Scientist: The target is profilin from Schizosaccharomyces pombe: MSWQAYVDTSLLGTGKIDRAAIVSRAGDSVWAASAGFNLSPQEIQGLAAGFQDPPSMFGTGIILAGQKYITIRAEGRSIYGKLQKEGIICVATKLCILVSHYPETTLPGEAAKITEALADYLVGVGY

The starting antibody Fv, numbered sequentially along each chain, is: VH: EVQLVESGAEVKKPGSSVKVSCKASGYTFTYYGIHWVRQAPGQGLEWMGGIIPILLLRYYAQKFQGRVTITADESTSTAYMELSSLRSEDTAVYYCARGDYRKGMAMDVWGQGTTVTVSS VL: QSALTQPASVSGSLGQSVTISCTGTSSDVGDLMHFSWYQQHPGKAPNLMIYETNRQSGVSNRFSGSKSGNTASLTISGLQAEDEADYYCSSLDPNLNTVFGGGTKLTVL

In silico complex, binder last:
């Protein structure tokens, strides 16, 4: 299974997540992304740094694809943000960070469950 | 109580297909995977493939690629395995097993097995 | 893909210990990971005993798993008559597909 297949099938294919990416844990490369979900080098570096000190994300917010999300959870491997009725779910594994954007029509908990399940699977098989 | 209950025994002719069902209960169906494993008489376990419904992931052992189709119906908590172009060597007991993807897909709950006999 | 090799049979006396080996190759990914062990009594479905080096819930502490490099080992101490069964190891191959060893028949003397 390629990294793009995880984005296209396991995240986008659910119909609950409309933009997604997988980036390196170090925040230095994008392994896969949905069309138009453009994460800058500064953004992925900032996200990776947030996982080194999750509470700091409450002060800075989460900046991804040119949007700033208000941090509503930042602990352990999970950093969640909200912008109006949309949101972002970021989950770190051993080697990568999963990034899921959900639209207004998706329950935030459902987007989180899908993204966390993929993280659990990747960790379970060594990523 | 977590349970997997498989459909009943089948007798099939060569060249036909069989579809075995696996009804799950006692847990949230989509948050675990389902493996399909068969065992011919007097033989060992042979993994055929699996599915992780919440992730929409499907896996097929290369030996069965093109002959096996694994699906799930979340509304009924049921997984299915269909094997086409049956031959006499496909005679086996077919198990479904729950895969815990937090444990490297270890198979922590098993169905009772479905005997499929392929004979002319 | 890596093969998992188990002895065809092992035996031990009541109250003794036995060890069943499972050896693979790691030509593509380093050491093989995610070894699991299953016990199967005649006419019944397999049961998960060990995943990596952890006992599955409800499994007697007489069962323990270990690994070193590409070899996993299942050790059964204090052998009892009901331990007589077939034992299978499994692992993930480089494509994250499950593979089984050929199985080991344990006879309790």
């Amino acid at each position: 299974m390629s990294w793009q297949a995880y984005v296209d099938t396991s995240l986008l294919g659910t119909g609950k997540i409309d933009r997604a990416a997988i980036v390196s844990r170090a925040g230095d490369s994008v392994w896969a992304a949905s069309a138009g979900f453009n994460l800058s080098p500064q953004e992925i570096q900032g996200l990776a740094a947030g996982f080194q000190d999750p509470p700091s994300m409450f002060g800075t917010g989460i900046i991804l694809a040119g949007q700033k999300y208000i941090t509503i959870r930042a602990e352990g491997r999970s950093i969640y943000g909200k912008l109006q009725k949309e949101g972002i779910i970021c989950v770190a594994t051993k080697l990568c960070i999963l990034v899921s954007h959900y639209p207004e029509t998706t329950l935030p908990g459902e987007a989180a469950k899908i993204t966390e399940a993929l993280a659990d699977y990747l960790v379970g098989v060594g990523y | 109580e977590v349970q997997l209950v498989e459909s009943g025994a089948e007798v099939k002719k060569p060249g036909s297909s069989v579809k075995v069902s696996c009804k799950a209960s006692g847990y949230t169906f989509t948050y675990y995977g389902i493996h399909w494993v068969r065992q011919a008489p007097g033989q060992g376990l042979e993994w055929m493939g699996g599915i992780i419904p919440i992730l929409l992931l499907r896996y097929y052992a290369q030996k069965f690629q093109g002959r096996v189709t694994i699906t799930a119906d979340e509304s009924t908590s049921t997984a299915y395995m269909e094997l086409s172009s049956l031959r006499s060597e496909d005679t086996a007991v077919y198990y479904c097993a729950r895969g815990d993807y937090r444990k490297g897909m270890a198979m922590d709950v098993w169905g009772q097995g479905t005997t499929v006999t392929v004979s002319s | 893909q890596s093969a998992l090799t188990q002895p065809a049979s092992v035996s031990g006396s009541l109250g003794q210990s036995v060890t069943i080996s499972c050896t693979g190759t790691s030509s593509d990914v380093g050491d093989l990971m995610h070894f699991s062990w299953y016990q199967q009594h005649p006419g019944k479905a397999p049961n998960l005993m060990i995943y990596e080096t952890n006992r599955q819930s409800g499994v007697s502490n007489r069962f323990s798993g270990s690994k070193s490099g590409n070899t996993a080992s299942l050790t059964i101490s204090g052998l009892q008559a009901e331990d007589e069964a077939d034992y299978y190891c499994s692992s993930l191959d480089p494509n994250l597909n499950t593979v089984f060893g050929g199985g080991t028949k344990l006879t309790v003397l």

Colleague: Every structure and change in binding here is predicted rather than measured.

Scientist: The first round is VH Gly104Asn, in CDR-H3, where the glycine just grazes profilin's Gly124. What happens?

Colleague: The calculation strongly disfavors it, so the starting design remains the running best. No reliable binding pose emerges. My inference is that this close approach to the target leaves little room for a side chain.

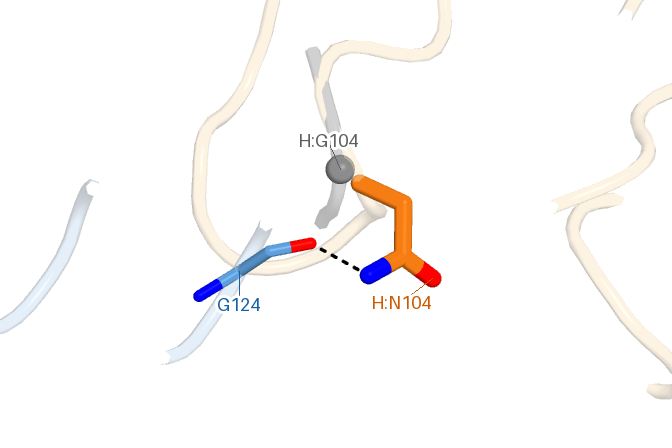
VH Gly104Asn beside target Gly124, with the old residue in gray, the new one in orange and the target in blue. These views use one predicted model apiece and draw its polar contacts as dashes; the text goes by what most predictions agree on, which may be fewer bonds.

Scientist: In CDR-H2, VH Leu55 makes a backbone hydrogen bond to target Ser10 and nestles against Ser10, Ala117, Leu118 and Tyr121. What about Leu55Val?

Colleague: It is heavily disfavored and is dropped. The Fv can no longer be placed with confidence. Valine is hydrophobic too, but shorter and branched nearer the backbone, so it probably fits this pocket between helices poorly.

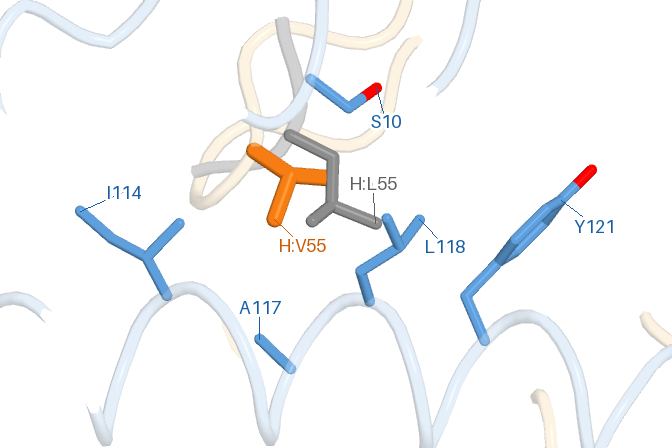
VH Leu55Val with target Ser10, Ile114, Ala117, Leu118 and Tyr121.

Scientist: VH Tyr59, also in CDR-H2, hydrogen-bonds to profilin's Tyr121. How does Tyr59Ile fare?

Colleague: The calculation disfavors it by a wide margin, and the tyrosine stays. The modelled complex becomes uncertain. Isoleucine has neither the hydroxyl nor the reach of tyrosine, so losing that hydrogen bond is a plausible cause.

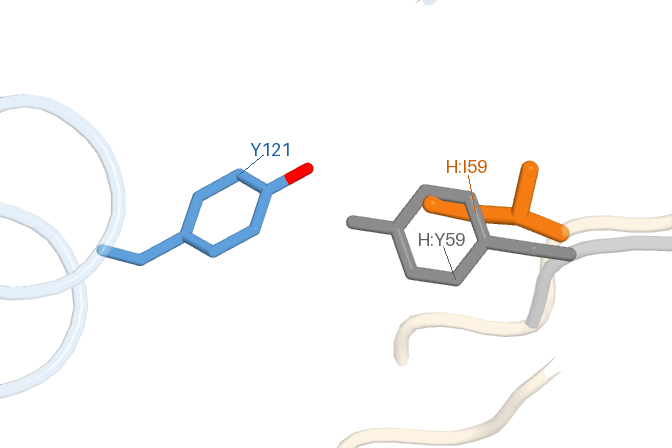
VH Tyr59Ile beside target Tyr121.

Scientist: And VH Leu56Val? That CDR-H2 leucine lies against Gly13 and Thr14 of the target.

Colleague: Strongly disfavored, so we keep leucine. There is no trustworthy pose to inspect, but valine may fall short of the helix surface, or its branching may strain the loop.

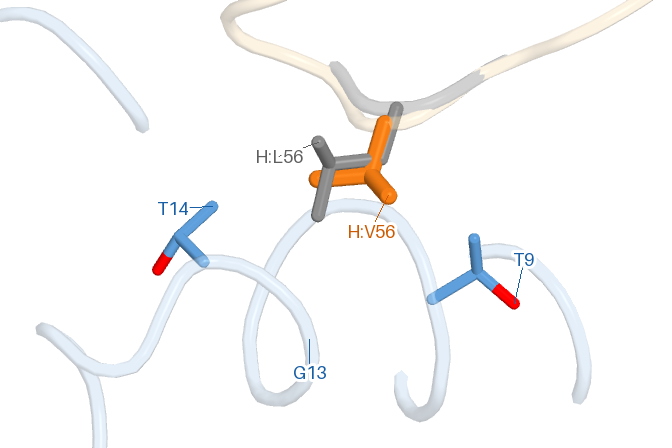
VH Leu56Val with target Thr9, Gly13 and Thr14.

Scientist: VH Gly99, in CDR-H3, has no lasting contact with profilin. What does Gly99Ser do?

Colleague: It is disfavored and set aside. Serine makes no steady contact either. VH Met105 gains packing against target Tyr121 and Val125, but VH Leu56 leaves target Gly13, VH Arg102 loses its salt bridge to target Asp120, and VL His34 loses its hydrogen bond to the backbone of target Gly124. The added side chain may reshape the loop.

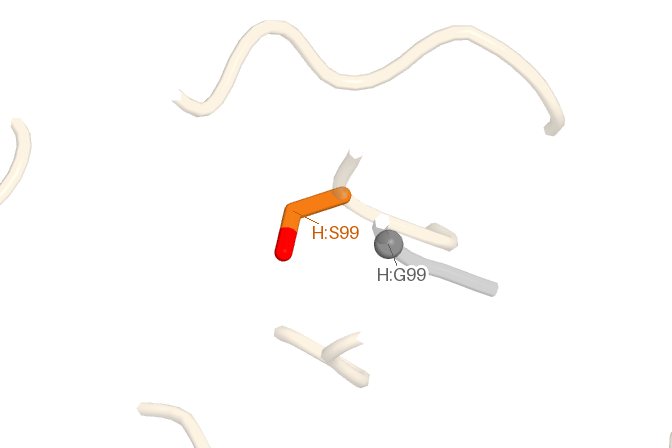
VH Gly99Ser, with no target residue near enough to be drawn.

Scientist: VL Met33, in CDR-L1, also lacks a steady target contact. How about Met33Arg?

Colleague: This mutation is strongly favored by the calculation and gives a new running best. The arginine hydrogen-bonds to the backbone of target Val125. Carbonyls at the end of a helix often lack partners, so a long, positively charged donor probably suits this spot near profilin's C-terminus.

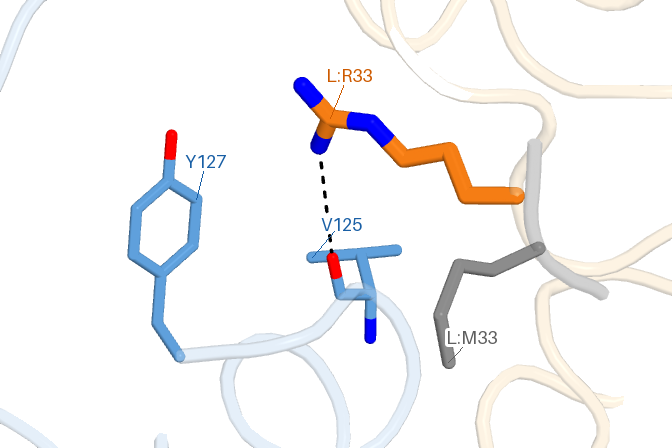
VL Met33Arg with target Val125 and Tyr127.

Scientist: With that arginine carried forward, what does VH Leu55Trp do in the pocket formed by target Ser10, Ala117, Leu118 and Tyr121?

Colleague: The calculation sharply disfavors it, and the running best stands. It yields no dependable complex. The rigid double ring is probably too bulky for the space leucine occupies.

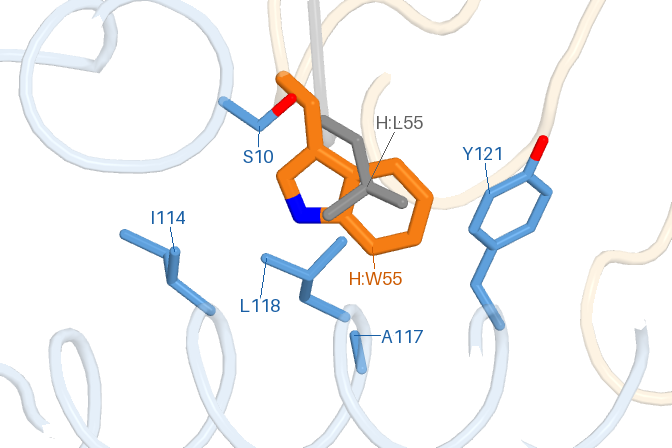
VH Leu55Trp with target Ser10, Ile114, Ala117, Leu118 and Tyr121.

Scientist: In the running best, VH Arg102 of CDR-H3 rests against target Asp120. What comes of Arg102Gln?

Colleague: It is neither favored nor disfavored, so arginine remains. Glutamine has no steady target contact. Elsewhere, VH Met105 meets target Tyr121, while VH Tyr31 stops packing against target Lys113. Either the arginine's contact contributes little, or these shifts offset its loss.

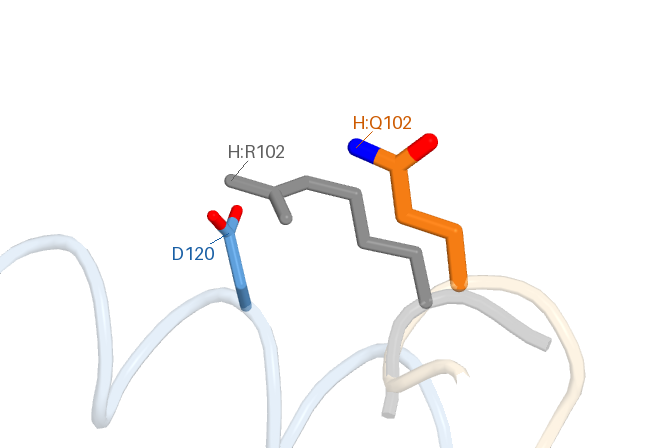
VH Arg102Gln beside target Asp120.

Scientist: What about VH Leu55Tyr, putting a single ring where leucine meets target Ser10, Ala117, Leu118 and Tyr121?

Colleague: That is heavily disfavored and is not kept. The pose is unreliable. A flat ring with a polar tip presumably matches this pocket less well than a compact aliphatic side chain.

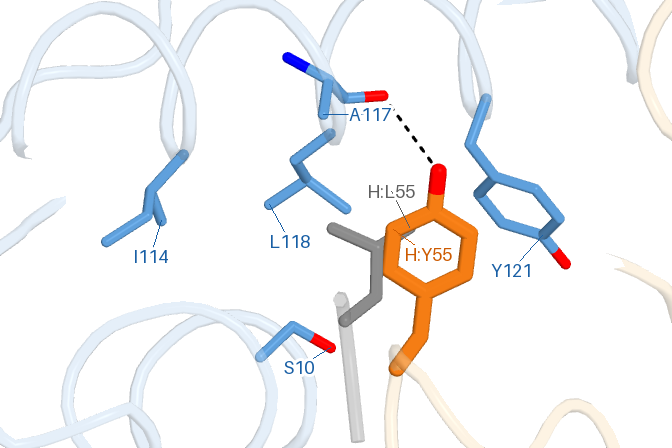
VH Leu55Tyr with target Ser10, Ile114, Ala117, Leu118 and Tyr121.

Scientist: And VH Leu55Lys, which offers the same target residues a flexible chain?

Colleague: The calculation strongly disfavors lysine, so leucine stays. No convincing placement is found. Burying a charge is probably costly, and together with valine, tryptophan and tyrosine, this suggests the pocket selects for both leucine's shape and its nonpolar character.

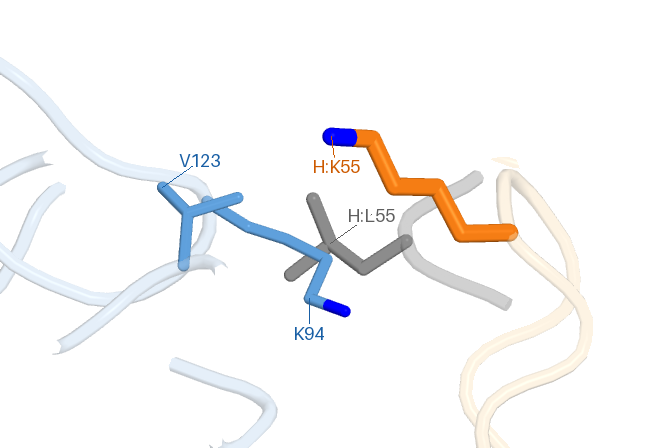
VH Leu55Lys, with the old binder laid onto the new pose and target Lys94 and Val123 drawn.

Scientist: VH Leu57, in CDR-H2, touches profilin's Met1, Tyr6 and Tyr121. How does Leu57Phe come out?

Colleague: It is disfavored by a large margin and discarded. Phenylalanine keeps those partners and adds target Ser10, and VH Met105 reaches target Tyr121. However, packing is lost between VH Leu55 and target Ser10, VH Arg102 and target Asp120, and VL Leu96 and target Tyr121. The ring seems to gain contact at the expense of the wider fit.

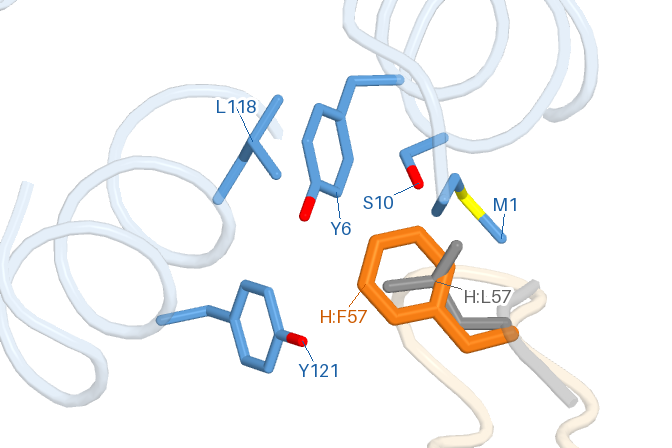
VH Leu57Phe with target Met1, Tyr6, Ser10, Leu118 and Tyr121.

Scientist: What does VH Leu57Tyr do against that same target patch of Met1, Tyr6 and Tyr121?

Colleague: It is strongly disfavored, leaving the running best unchanged. This time the binding geometry is uncertain. Both aromatic replacements fare poorly, which points to ring size or shape rather than the hydroxyl alone.

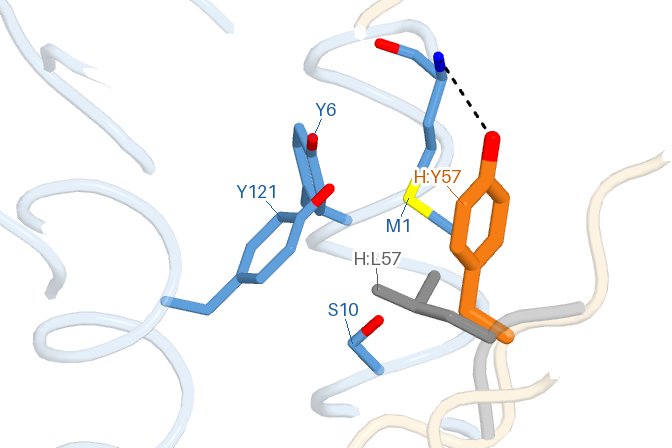
VH Leu57Tyr with target Met1, Tyr6, Ser10 and Tyr121.

Scientist: The next round is VH Arg102Tyr, replacing the arginine that leans on target Asp120. What is the result?

Colleague: The calculation disfavors it, so arginine is retained. Tyrosine both touches and hydrogen-bonds to Asp120, while VH Met105 and VL Leu96 pick up target Tyr121 and Tyr127, respectively. But VL His34 loses its hydrogen bond to the backbone of target Gly124. That loss, or giving up a positive charge near the aspartate, may contribute, although glutamine's neutral result argues against charge alone.

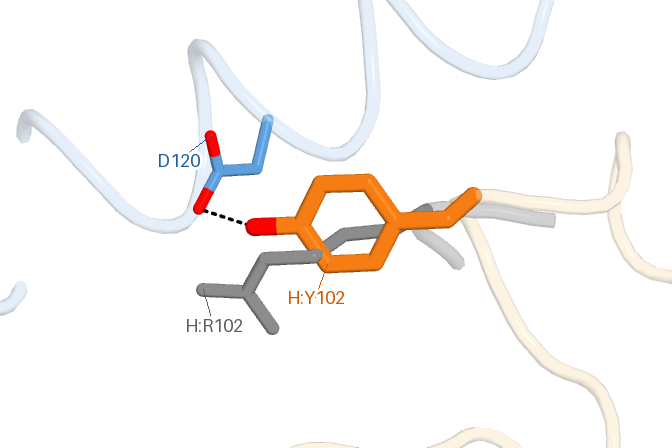
VH Arg102Tyr beside target Asp120.

Scientist: VH Tyr31, in CDR-H1, now lies against target Lys113 and hydrogen-bonds to it. What about Tyr31Gln?

Colleague: It is favored, and joins VL Arg33 in the running best. Glutamine makes no steady contact with profilin, so the contacts do not explain the predicted gain.

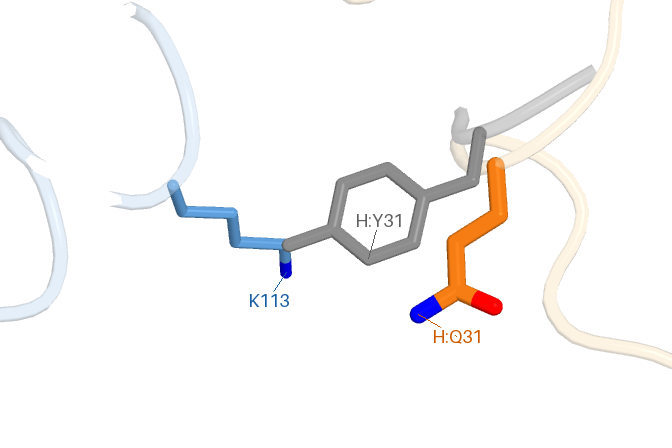
VH Tyr31Gln beside target Lys113.

Scientist: VH Lys103, in CDR-H3, only brushes target Gly124. How does Lys103Gly do?

Colleague: The mutation is disfavored, and lysine stays. Glycine brushes the same residue, but VH Tyr59 loses contact with target Met1, and VL His34 loses a hydrogen bond to the backbone of target Gly126. Glycine may loosen the loop and so disturb residues around it.

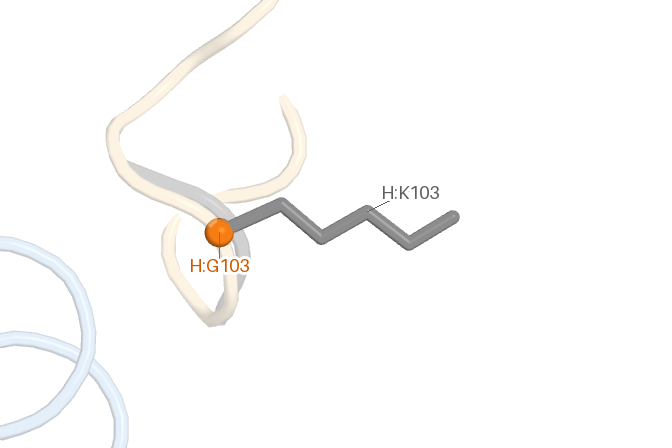
VH Lys103Gly, with no target residue close enough to be shown.

Scientist: In the same loop, VH Tyr101 sits against profilin's Asp120 and Tyr121. What happens with Tyr101Leu?

Colleague: The calculation favors it, making this the running best. Leucine keeps both partners and also reaches target Ala117. VH Ile54 now meets target Ile114 and VH Met105 meets target Tyr121, though VH Tyr59 lets go of target Met1. The smaller side chain probably lets the loops settle more snugly on the helix.

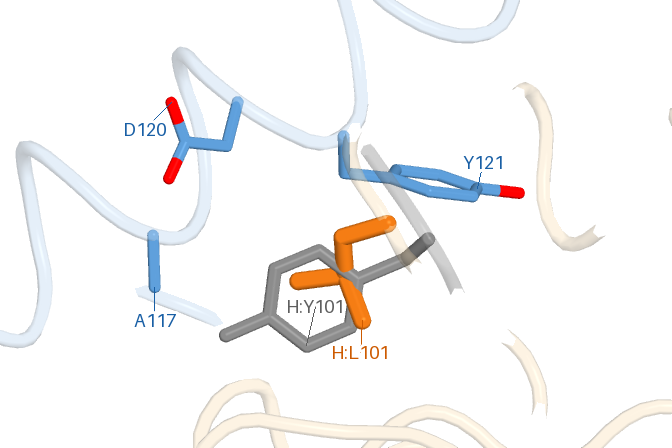
VH Tyr101Leu with target Ala117, Asp120 and Tyr121.

Scientist: VL His34, in CDR-L1, hydrogen-bonds to the target backbone at Gly124, Val125 and Gly126, and presses against Val125. What about His34Ser?

Colleague: The calculation has no clear preference, so histidine is kept. Serine retains only the bond to target Gly124, while VL Arg33 gains packing against target Val125. The retained bond may be the one that matters most, or the arginine may compensate.

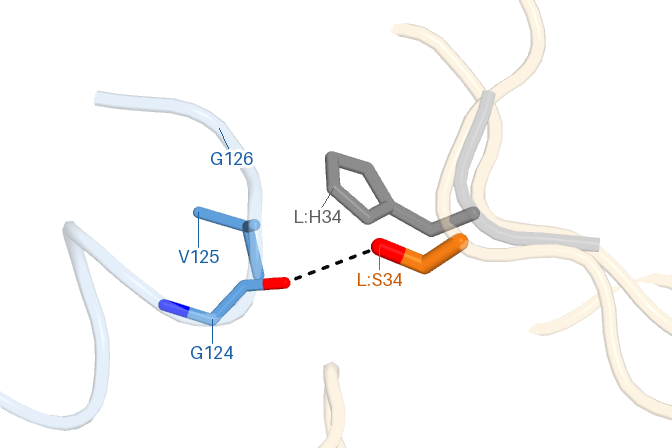
VL His34Ser with target Gly124, Val125 and Gly126.

Scientist: And VH Leu56Gln, at the leucine covering target Gly13 and Thr14?

Colleague: It comes out about even and is not adopted. Glutamine touches only Thr14. VH Leu57 loses target Tyr6 and Tyr121, VH Tyr59 loses its hydrogen bond to that same Tyr121, and VH Arg102 approaches the like charge of target Arg77. The contacts do not explain why this costs so little. Given valine's result, length or branching may matter more here than hydrophobicity.

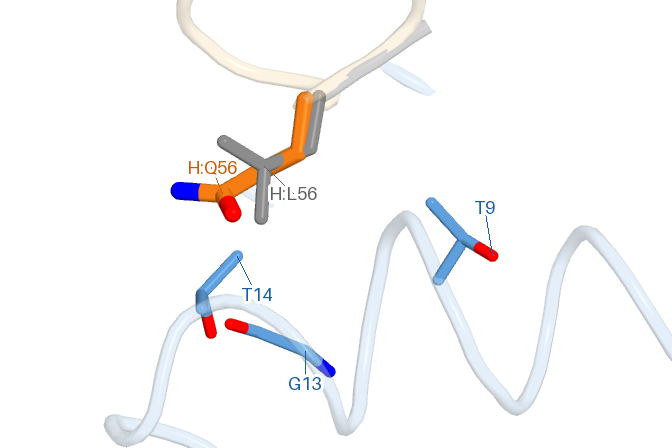
VH Leu56Gln with target Thr9, Gly13 and Thr14.

Scientist: Which design is best overall?

Colleague: The one carrying VL Met33Arg + VH Tyr31Gln + VH Tyr101Leu. The calculation strongly favors it over the start, and its interface is predicted with confidence. Its sequence is: VH: EVQLVESGAEVKKPGSSVKVSCKASGYTFTQYGIHWVRQAPGQGLEWMGGIIPILLLRYYAQKFQGRVTITADESTSTAYMELSSLRSEDTAVYYCARGDLRKGMAMDVWGQGTTVTVSS VL: QSALTQPASVSGSLGQSVTISCTGTSSDVGDLRHFSWYQQHPGKAPNLMIYETNRQSGVSNRFSGSKSGNTASLTISGLQAEDEADYYCSSLDPNLNTVFGGGTKLTVL

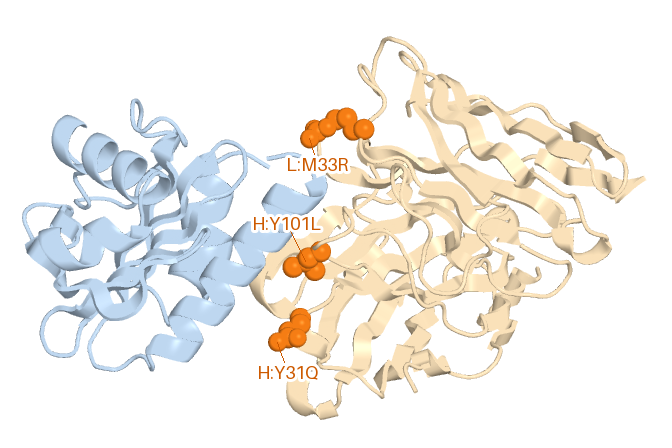
The final complex, with profilin in pale blue, the Fv in pale orange and the side chains from VL Met33Arg + VH Tyr31Gln + VH Tyr101Leu as orange spheres.

Scientist: So what does this target want from a binder?

Colleague: The predictions favor closely fitted, nonaromatic hydrophobic side chains on profilin's terminal helices, especially around its Ala117 and Tyr121. VH Ile52, Ile54, Leu55, Leu57, Leu101 and Met105 supply that surface. Leucine is preferred to every alternative tried at VH 55 and 57, and to tyrosine at VH 101. Tyrosine is preferred to isoleucine at VH 59, where it hydrogen-bonds to target Tyr121.

Near profilin's C-terminus, the predictions favor hydrogen-bond partners for the backbone. VH Gly104 pairs backbone to backbone with target Gly124, and either histidine or serine serves at VL 34, while VL Leu92 and Leu96 cover target Val125. Arginine at VL 33 brings the largest predicted gain, although its hydrogen bond is not a steady feature of the final model.

Glutamine is favored at VH 31 and tolerated at VH 56 and 102. The predictions argue against aromatic rings at VH 55, 57 and 102, lysine at VH 55, and valine at VH 55 or 56. They also favor keeping VH Gly99, Lys103 and Gly104, probably because these preserve the shape of CDR-H3.